# Designing a nanobody against a KTSC domain-containing protein

Target, a KTSC domain-containing protein: MNISSSNIRTADYDRKSRTLTMVFINRPRWVYTYYNVPPTVWTRFLQSNSKGQYFSAAIRDIYQYSRTIK

Starting nanobody: QVQLQESGGGLVQPGGSLRLSCAASGSVSSIFFMGWYRQPPGKQREWVATIFDDGTIKYADSVKGRFAISRDNAKNTVYLQMNDLKPEDTAVYYCNADSNGGLSWGQGTQVTVSS

The predicted pose of the binder on its target:
Amino acid sequence: MNISSSNIRTADYDRKSRTLTMVFINRPRWVYTYYNVPPTVWTRFLQSNSKGQYFSAAIRDIYQYSRTIK
Amino acid sequence: QVQLQESGGGLVQPGGSLRLSCAASGSVSSIFFMGWYRQPPGKQREWVATIFDDGTIKYADSVKGRFAISRDNAKNTVYLQMNDLKPEDTAVYYCNADSNGGLSWGQGTQVTVSS
Repeated sequence: MNISSSNIRTADYDRKSRTLTMVFINRPRWVYTYYNVPPTVWTRFLQSNSKGQYFSAAIRDIYQYSRTIK
Repeated sequence: QVQLQESGGGLVQPGGSLRLSCAASGSVSSIFFMGWYRQPPGKQREWVATIFDDGTIKYADSVKGRFAISRDNAKNTVYLQMNDLKPEDTAVYYCNADSNGGLSWGQGTQVTVSS
């Protein structure tokens, strides 16, 4: 599945586990969990002018992920 | 704002090598990472490799063992050594960087691997 949609509904980060949890507008029932994401990447994501563009360029393809239905 | 300029692309036979360069200029005071993406003909842009400010390196599975990313901090330049090139490596290669000025992309350099 291509997570090429830049429309992010929610994003949360857990510093202890270094996991980034995301829900996308076009797949609202799916929760995506990205593993081993450095805190600096999360900080840069929060500071970015376009969260969708930052995700596509710095997170989507670089970190492993899993997904579940909420 | 960081400006990026790629160079080193060209035509090469399968099994050959090329070295790409990406020079960063402008507001280069704090670069968090630099990396390479590529766009094959008729396909979406895909990630190749990234080097972070702490020296951590990550590669896409398709290039691991064949490509090597490196950085010269004094020149704010990242390199991509591409060995054992294959026809599927044909693409426009783009450099990107994240800095205090935000995410920046270069204009791209064409790599063509053809028998």

Residues are numbered sequentially along each chain, without an antibody numbering scheme. All structures and binding effects here are computed predictions and may be mistaken.

The site is mostly helical, taking in the target's Arg44, Tyr54, Ala57, Ala58, Asp61 and Ile62, with Tyr63 in a loop. The nanobody meets it with all three CDR loops and with framework residues Tyr37 and Trp47. Each step mutates the best design so far, initially the starting nanobody, and is compared with it.

## Step 1: F52L

The binder's Phe52, in CDR2, only grazes the target's Val41 and Tyr63. With leucine there, the design ranks far lower and has no reliable pose. Such light contacts do not explain so large a loss.

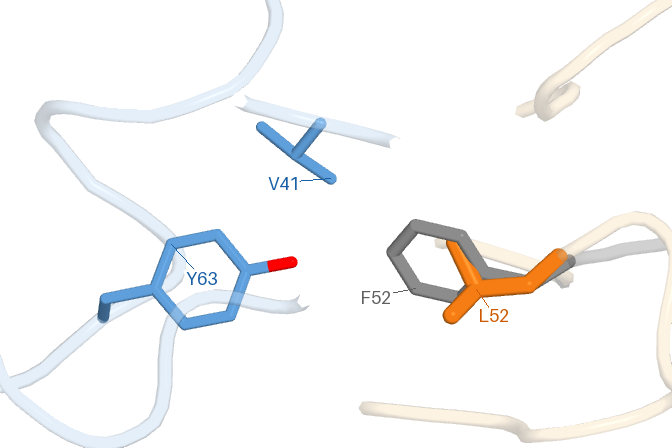
F52L beside target Val41 and Tyr63, with the old side chain gray, the new one orange and the target blue. These views use one predicted model apiece and draw its polar contacts as dashes; the description keeps to bonds found in a majority of the models.

## Step 2: F32I/F33I/L103I

The binder's Phe32 and Phe33 (CDR1) lie against target Arg44 and Ala58 respectively, and its Leu103 (CDR3) against Ala57. This variant ranks much lower, with no dependable pose. Branched isoleucine may fit poorly where flat rings sat, but the three effects cannot be separated.

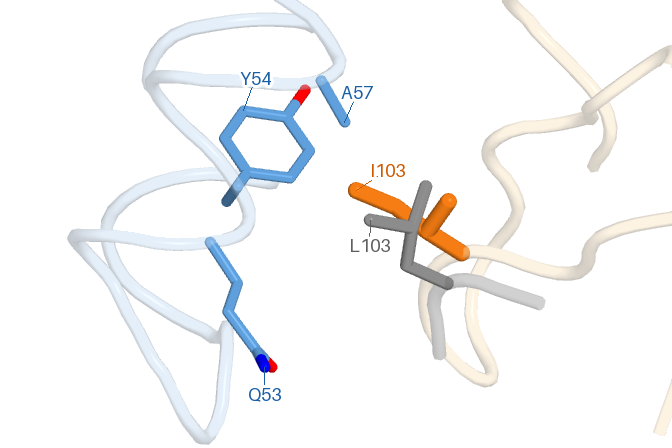
L103I near target Gln53, Tyr54 and Ala57.

## Step 3: D98I

In CDR3, Asp98 forms a salt bridge with target Arg44, and both hydrogen-bonds to and rests against target Tyr54. Isoleucine ranks lower.

The pose shifts. Ile98 meets target Gln53 and Tyr54, the binder's Phe32 gains Ser48 and Tyr54, and its Phe33 gains Tyr54. Meanwhile binder Tyr37 loses its packing with Ala57, and binder Ser99 its backbone hydrogen bond to Arg44. The added nonpolar contact apparently cannot replace the carboxylate's polar bonds.

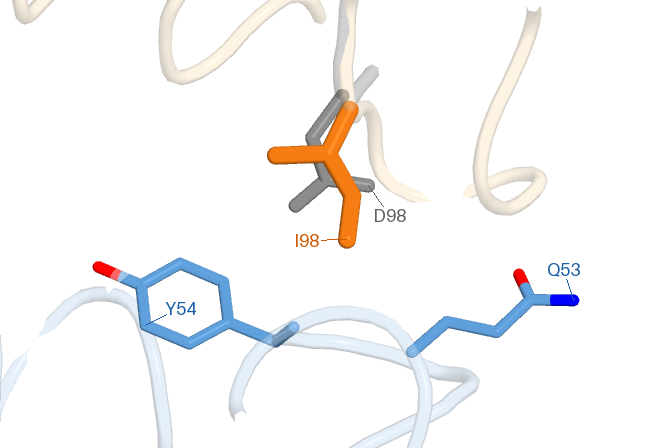
D98I with target Gln53 and Tyr54.

## Step 4: G102D

Gly102 in CDR3 brushes target Arg44. Aspartate ranks far lower, and its placement is uncertain. Despite the nearby positive charge, the loop may need glycine's small size or backbone freedom.

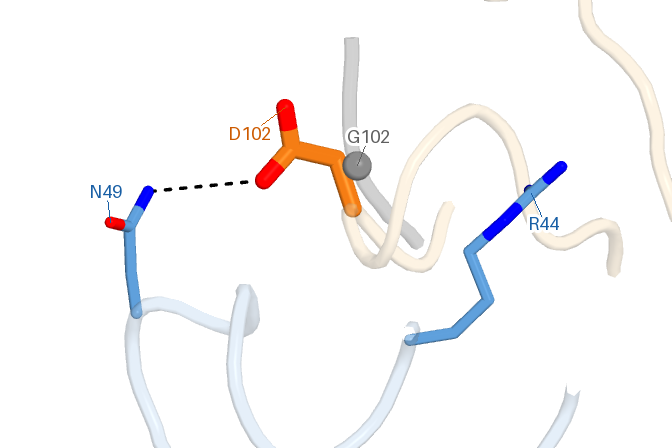
G102D near target Arg44 and Asn49.

## Step 5: F32G/D98N/N100G

All three binder residues meet target Arg44: Phe32 by packing, Asp98 by its salt bridge and Asn100 only faintly. The result ranks much lower, without a credible pose. Removing both a ring and a charge probably leaves little to hold the arginine.

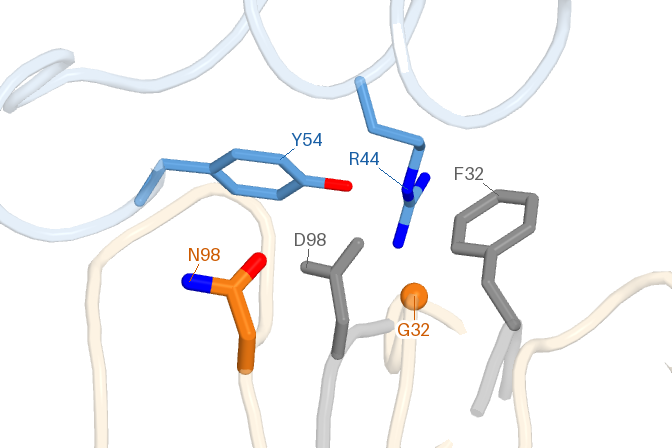
D98N and F32G with target Arg44 and Tyr54.

## Step 6: S99T

The binder's Ser99 hydrogen-bonds through its backbone to target Arg44. Threonine ranks higher, and S99T is carried forward.

The backbone bond remains, and binder Asn96 gains a hydrogen bond to the backbone of target Ala57. Threonine's extra methyl group restricts backbone motion and may steady CDR3.

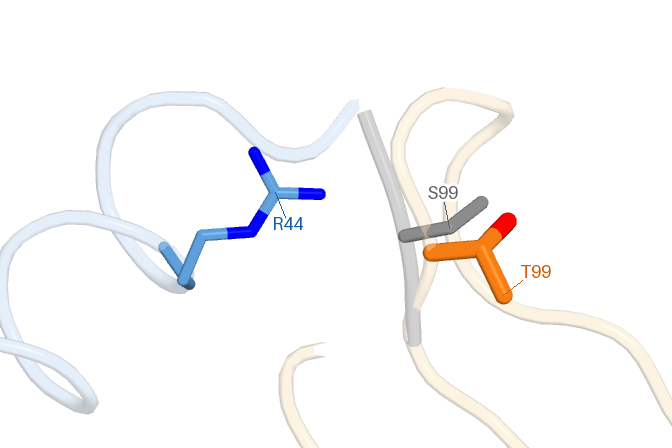
S99T beside target Arg44.

## Step 7: F32L/F52Y/D98G

The binder's Phe32 covers target Arg44, and its Asp98 bonds to Arg44 and Tyr54. Its Phe52 skims Val41, Ile62 and Tyr63. The combination ranks far lower and finds no convincing pose. Losing the carboxylate plausibly contributes, given step 3.

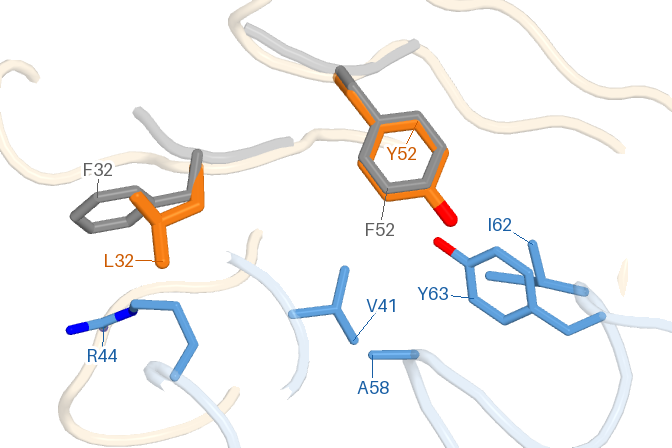
F52Y and F32L with target Val41, Arg44, Ala58, Ile62 and Tyr63.

## Step 8: F52Y/G102T/L103P

Binder Phe52 lightly meets target Val41, Ile62 and Tyr63, Gly102 grazes Arg44, and Leu103 rests against Ala57. The design ranks much lower, its pose unresolved. Threonine and proline side by side could distort CDR3, though the tyrosine may also matter.

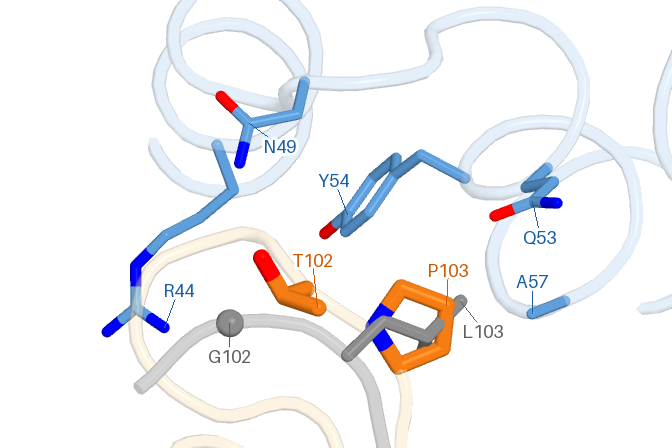
L103P and G102T near target Arg44, Asn49, Gln53, Tyr54 and Ala57.

## Step 9: F32N/T99L/L103P

The binder's Phe32 and Thr99 hold target Arg44, by ring and backbone respectively, while its Leu103 contacts Ala57. Ranking far lower, the variant has no trustworthy pose. Asparagine offers less packing surface than phenylalanine, and proline constrains the backbone, so either could hurt.

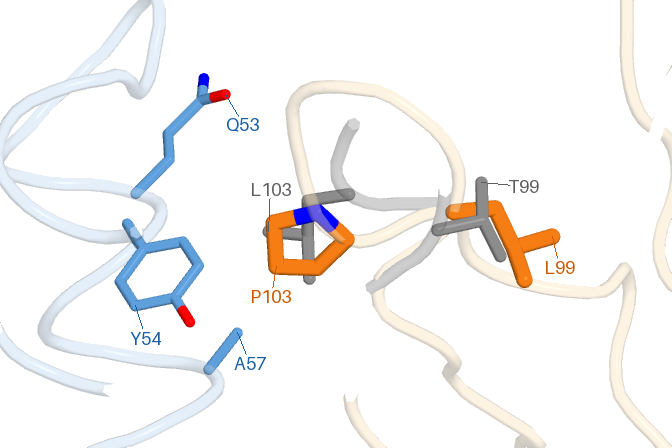
L103P and T99L with target Gln53, Tyr54 and Ala57.

## Step 10: F32E/T99E/G102Q

These mutations surround target Arg44, which meets the binder's Phe32 ring, Thr99 backbone and, marginally, Gly102. The variant ranks much lower, and no pose is well supported. Extra negative charge near the arginine does not seem to make up for the changes in shape.

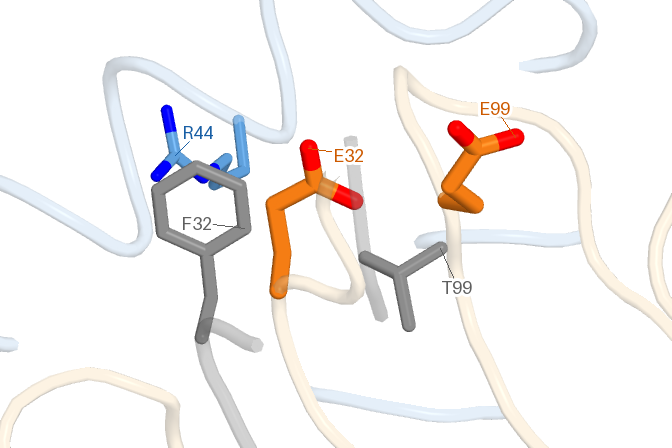
F32E and T99E around target Arg44.

## Step 11: F32Y/F52Y/T99N

Binder Phe32 and Thr99 engage target Arg44, while Phe52 just reaches Val41, Ile62 and Tyr63. These modest changes rank far lower, leaving the pose in doubt. The contacts offer no clear cause. F52Y recurs from steps 7 and 8, but always with other mutations.

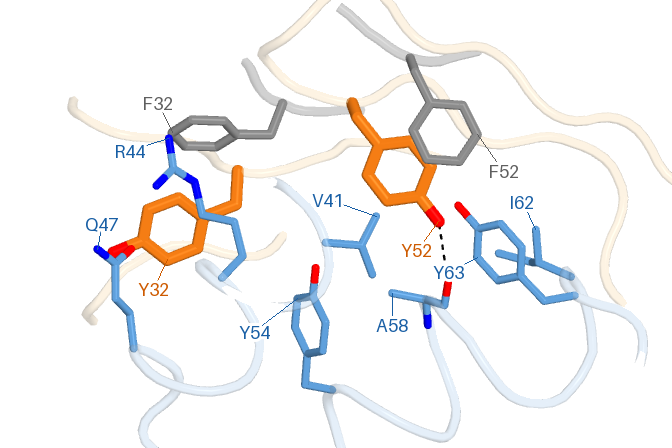
F52Y and F32Y near target Val41, Arg44, Tyr54, Ile62 and Tyr63.

## Step 12: F32E/T50H/L103N

The binder's Phe32 leans on target Arg44 and its Leu103 on Ala57, while Thr50 in CDR2 grazes Ile62. This set ranks much lower and cannot be placed reliably. Two nonpolar contacts turn polar, and histidine may crowd Ile62.

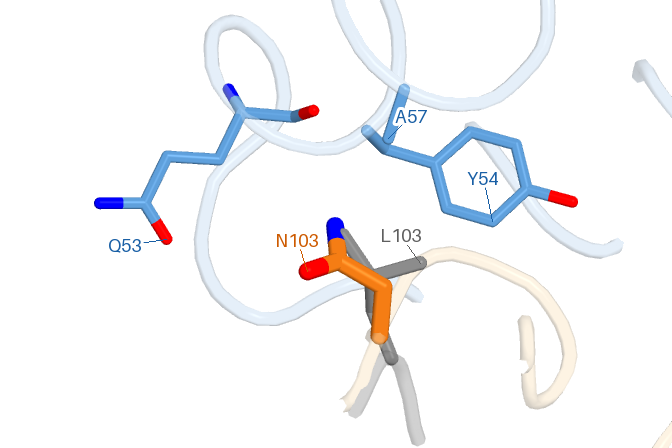
L103N near target Gln53, Tyr54 and Ala57.

## Step 13: F32K/F33Y/N96A

Binder Phe32 and Phe33 contact target Arg44 and Ala58, and binder Asn96 hydrogen-bonds to the Ala57 backbone. The design ranks far lower, with no settled pose. Lysine may repel Arg44, and alanine cannot make asparagine's side-chain bond.

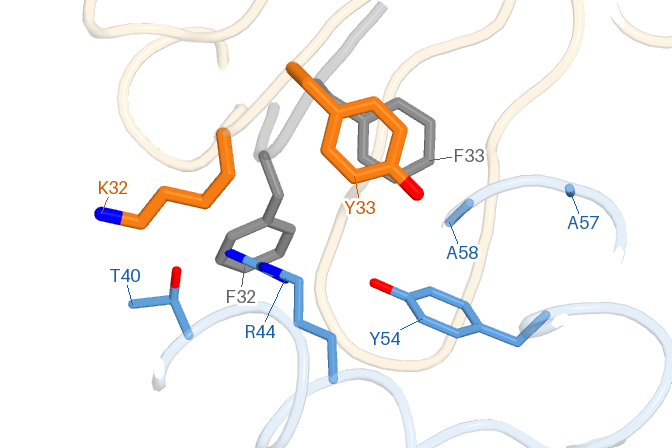
F33Y and F32K with target Thr40, Arg44, Tyr54, Ala57 and Ala58.

## Step 14: F32Y/F33W/G101A

The binder's Phe32 lies against target Arg44 and its Phe33 against Ala58, while Gly101 in CDR3 has no lasting contact. This variant ranks higher and becomes the best design so far.

Tyr32 keeps the Arg44 contact, and Ala101 stays clear of the target. Trp33 spreads over target Tyr54, Ala57 and Ala58 and hydrogen-bonds to Tyr54. Binder Leu103 gains target Gln53, while binder Asn96 loses its hydrogen bond. The broad indole ring suits the flat surface that alanines leave on a helix, making it a likely contributor, though no variant isolates it.

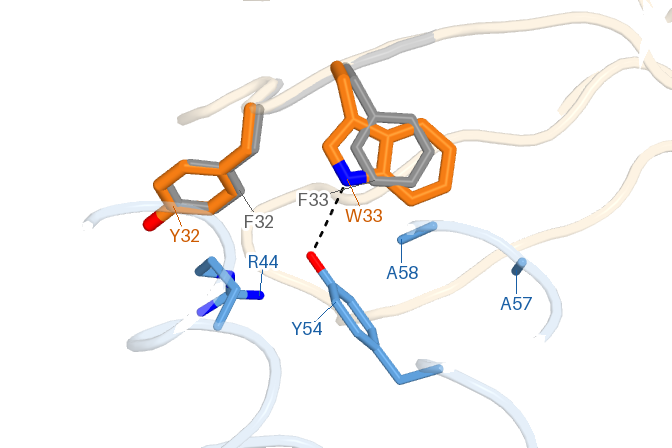
F33W and F32Y with target Arg44, Tyr54, Ala57 and Ala58.

## Step 15: D98E/G102L/L103F

In CDR3, Asp98 bonds to target Arg44 and Tyr54, Gly102 brushes Arg44, and Leu103 sits against Gln53 and Ala57. The trio ranks much lower and lacks a reliable pose. Every side chain grows, which may overcrowd the loop even though the charge is preserved.

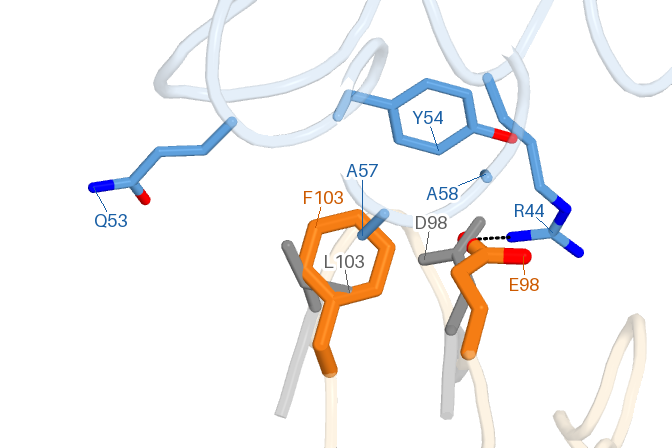
L103F and D98E near target Arg44, Gln53, Tyr54, Ala57 and Ala58.

## Step 16: Y32F/F52L/I57L

Binder Tyr32 contacts target Arg44, Phe52 skims Val41, Ile62 and Tyr63, and binder Ile57 in CDR2 makes no persistent contact. The variant ranks higher, so all three mutations are kept.

Phe32 still covers Arg44, Leu52 grazes target Pro38 and Tyr63, and Leu57 remains out of steady contact. These contacts do not explain the gain. F52L alone ranked far lower in step 1, so its effect appears to depend on the surrounding sequence, perhaps on Trp33 or Leu57.

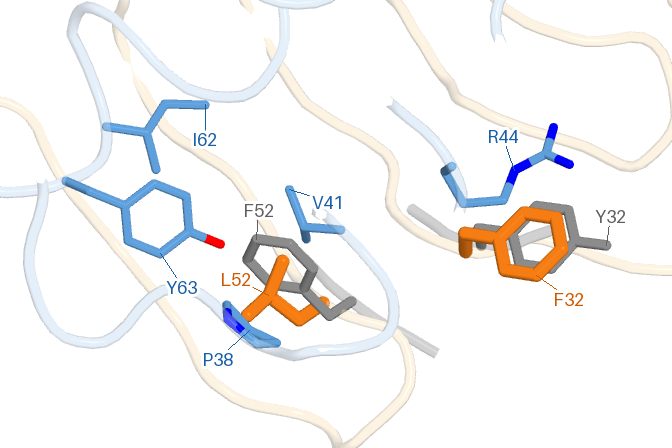
F52L and Y32F with target Pro38, Val41, Arg44, Ile62 and Tyr63.

## Step 17: T50S/L52F/K58R

In CDR2, Thr50 lightly meets target Ile62, Leu52 grazes Pro38 and Tyr63, and Lys58 lies along Ile62 and Tyr63. The design ranks far lower.

Ser50 still brushes Ile62, and Phe52 regains its faint earlier contacts. Arg58 keeps Tyr63 but loses Ile62, while binder Trp105 gains target Ala57. Poorer coverage of Ile62 may contribute, but these small changes hardly account for the size of the drop.

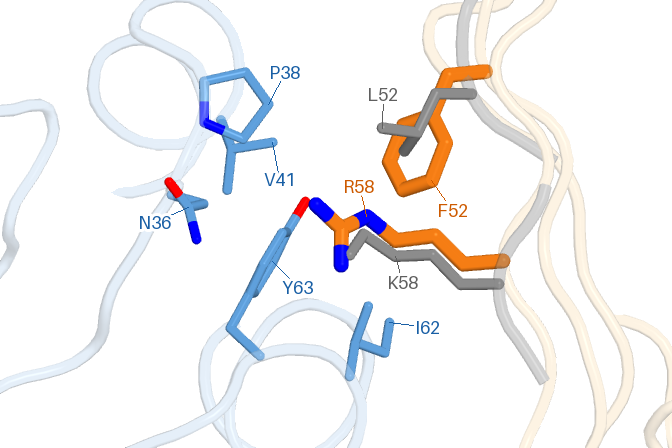
K58R and L52F near target Asn36, Pro38, Val41, Ile62 and Tyr63.

## Step 18: D98E/G102K/L103Y

The binder's Asp98 ties target Arg44 and Tyr54 together, its Gly102 just reaches Arg44, and its Leu103 covers Gln53 and Ala57. This variant ranks much lower, with no credible pose. Crowding is plausible, as in step 15, and lysine adds positive charge near Arg44.

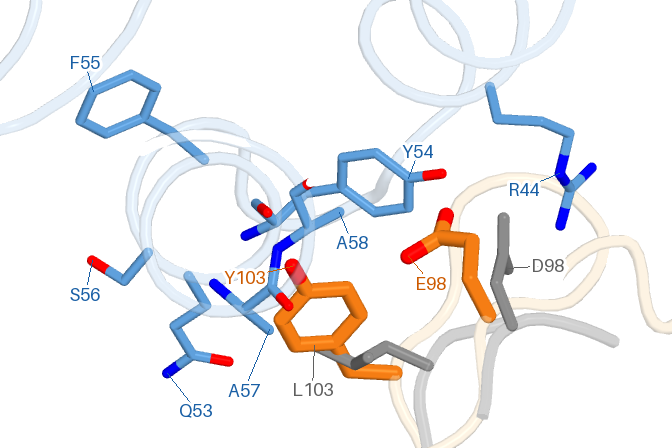
D98E and L103Y with target Arg44 and the stretch from Gln53 to Ala58.

## The final design

The best design overall comes from step 16: QVQLQESGGGLVQPGGSLRLSCAASGSVSSIFWMGWYRQPPGKQREWVATILDDGTLKYADSVKGRFAISRDNAKNTVYLQMNDLKPEDTAVYYCNADTNAGLSWGQGTQVTVSS

It carries F33W/F52L/I57L/S99T/G101A, ranks far higher than the starting nanobody and has a confidently predicted interface.

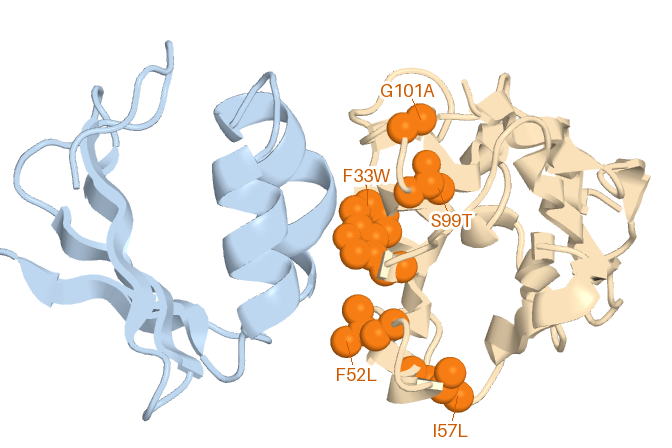
The final complex, with the target pale blue, the binder pale orange and side chains that differ from the start as orange spheres.

## What this target wants from a binder

Around target Arg44, the predictions favor an aromatic ring at binder position 32, threonine at 99 and aspartate at 98, which also hydrogen-bonds to target Tyr54. Along the target's Gln53 to Ala58 stretch, they favor tryptophan at 33 and leucine at 103, with binder Tyr37 hydrogen-bonding to the backbone of Ser56 and Ala57. The binder's Trp47 covers target Asp61 and Ile62, and its Lys58 covers Ile62 and Tyr63. Tyr37 and Trp47 were never varied, and the preference at 52 depends on context.

The predictions argue against replacing Asp98 or Gly102, putting nonaromatic residues at 32, changing Leu103 or introducing Tyr52. Only the first two warnings have support from single mutations, and the rest come from combinations. Overall, the modelled interface favors broad, flat packing against the helix and a compact CDR3 that keeps its polar bonds to Arg44.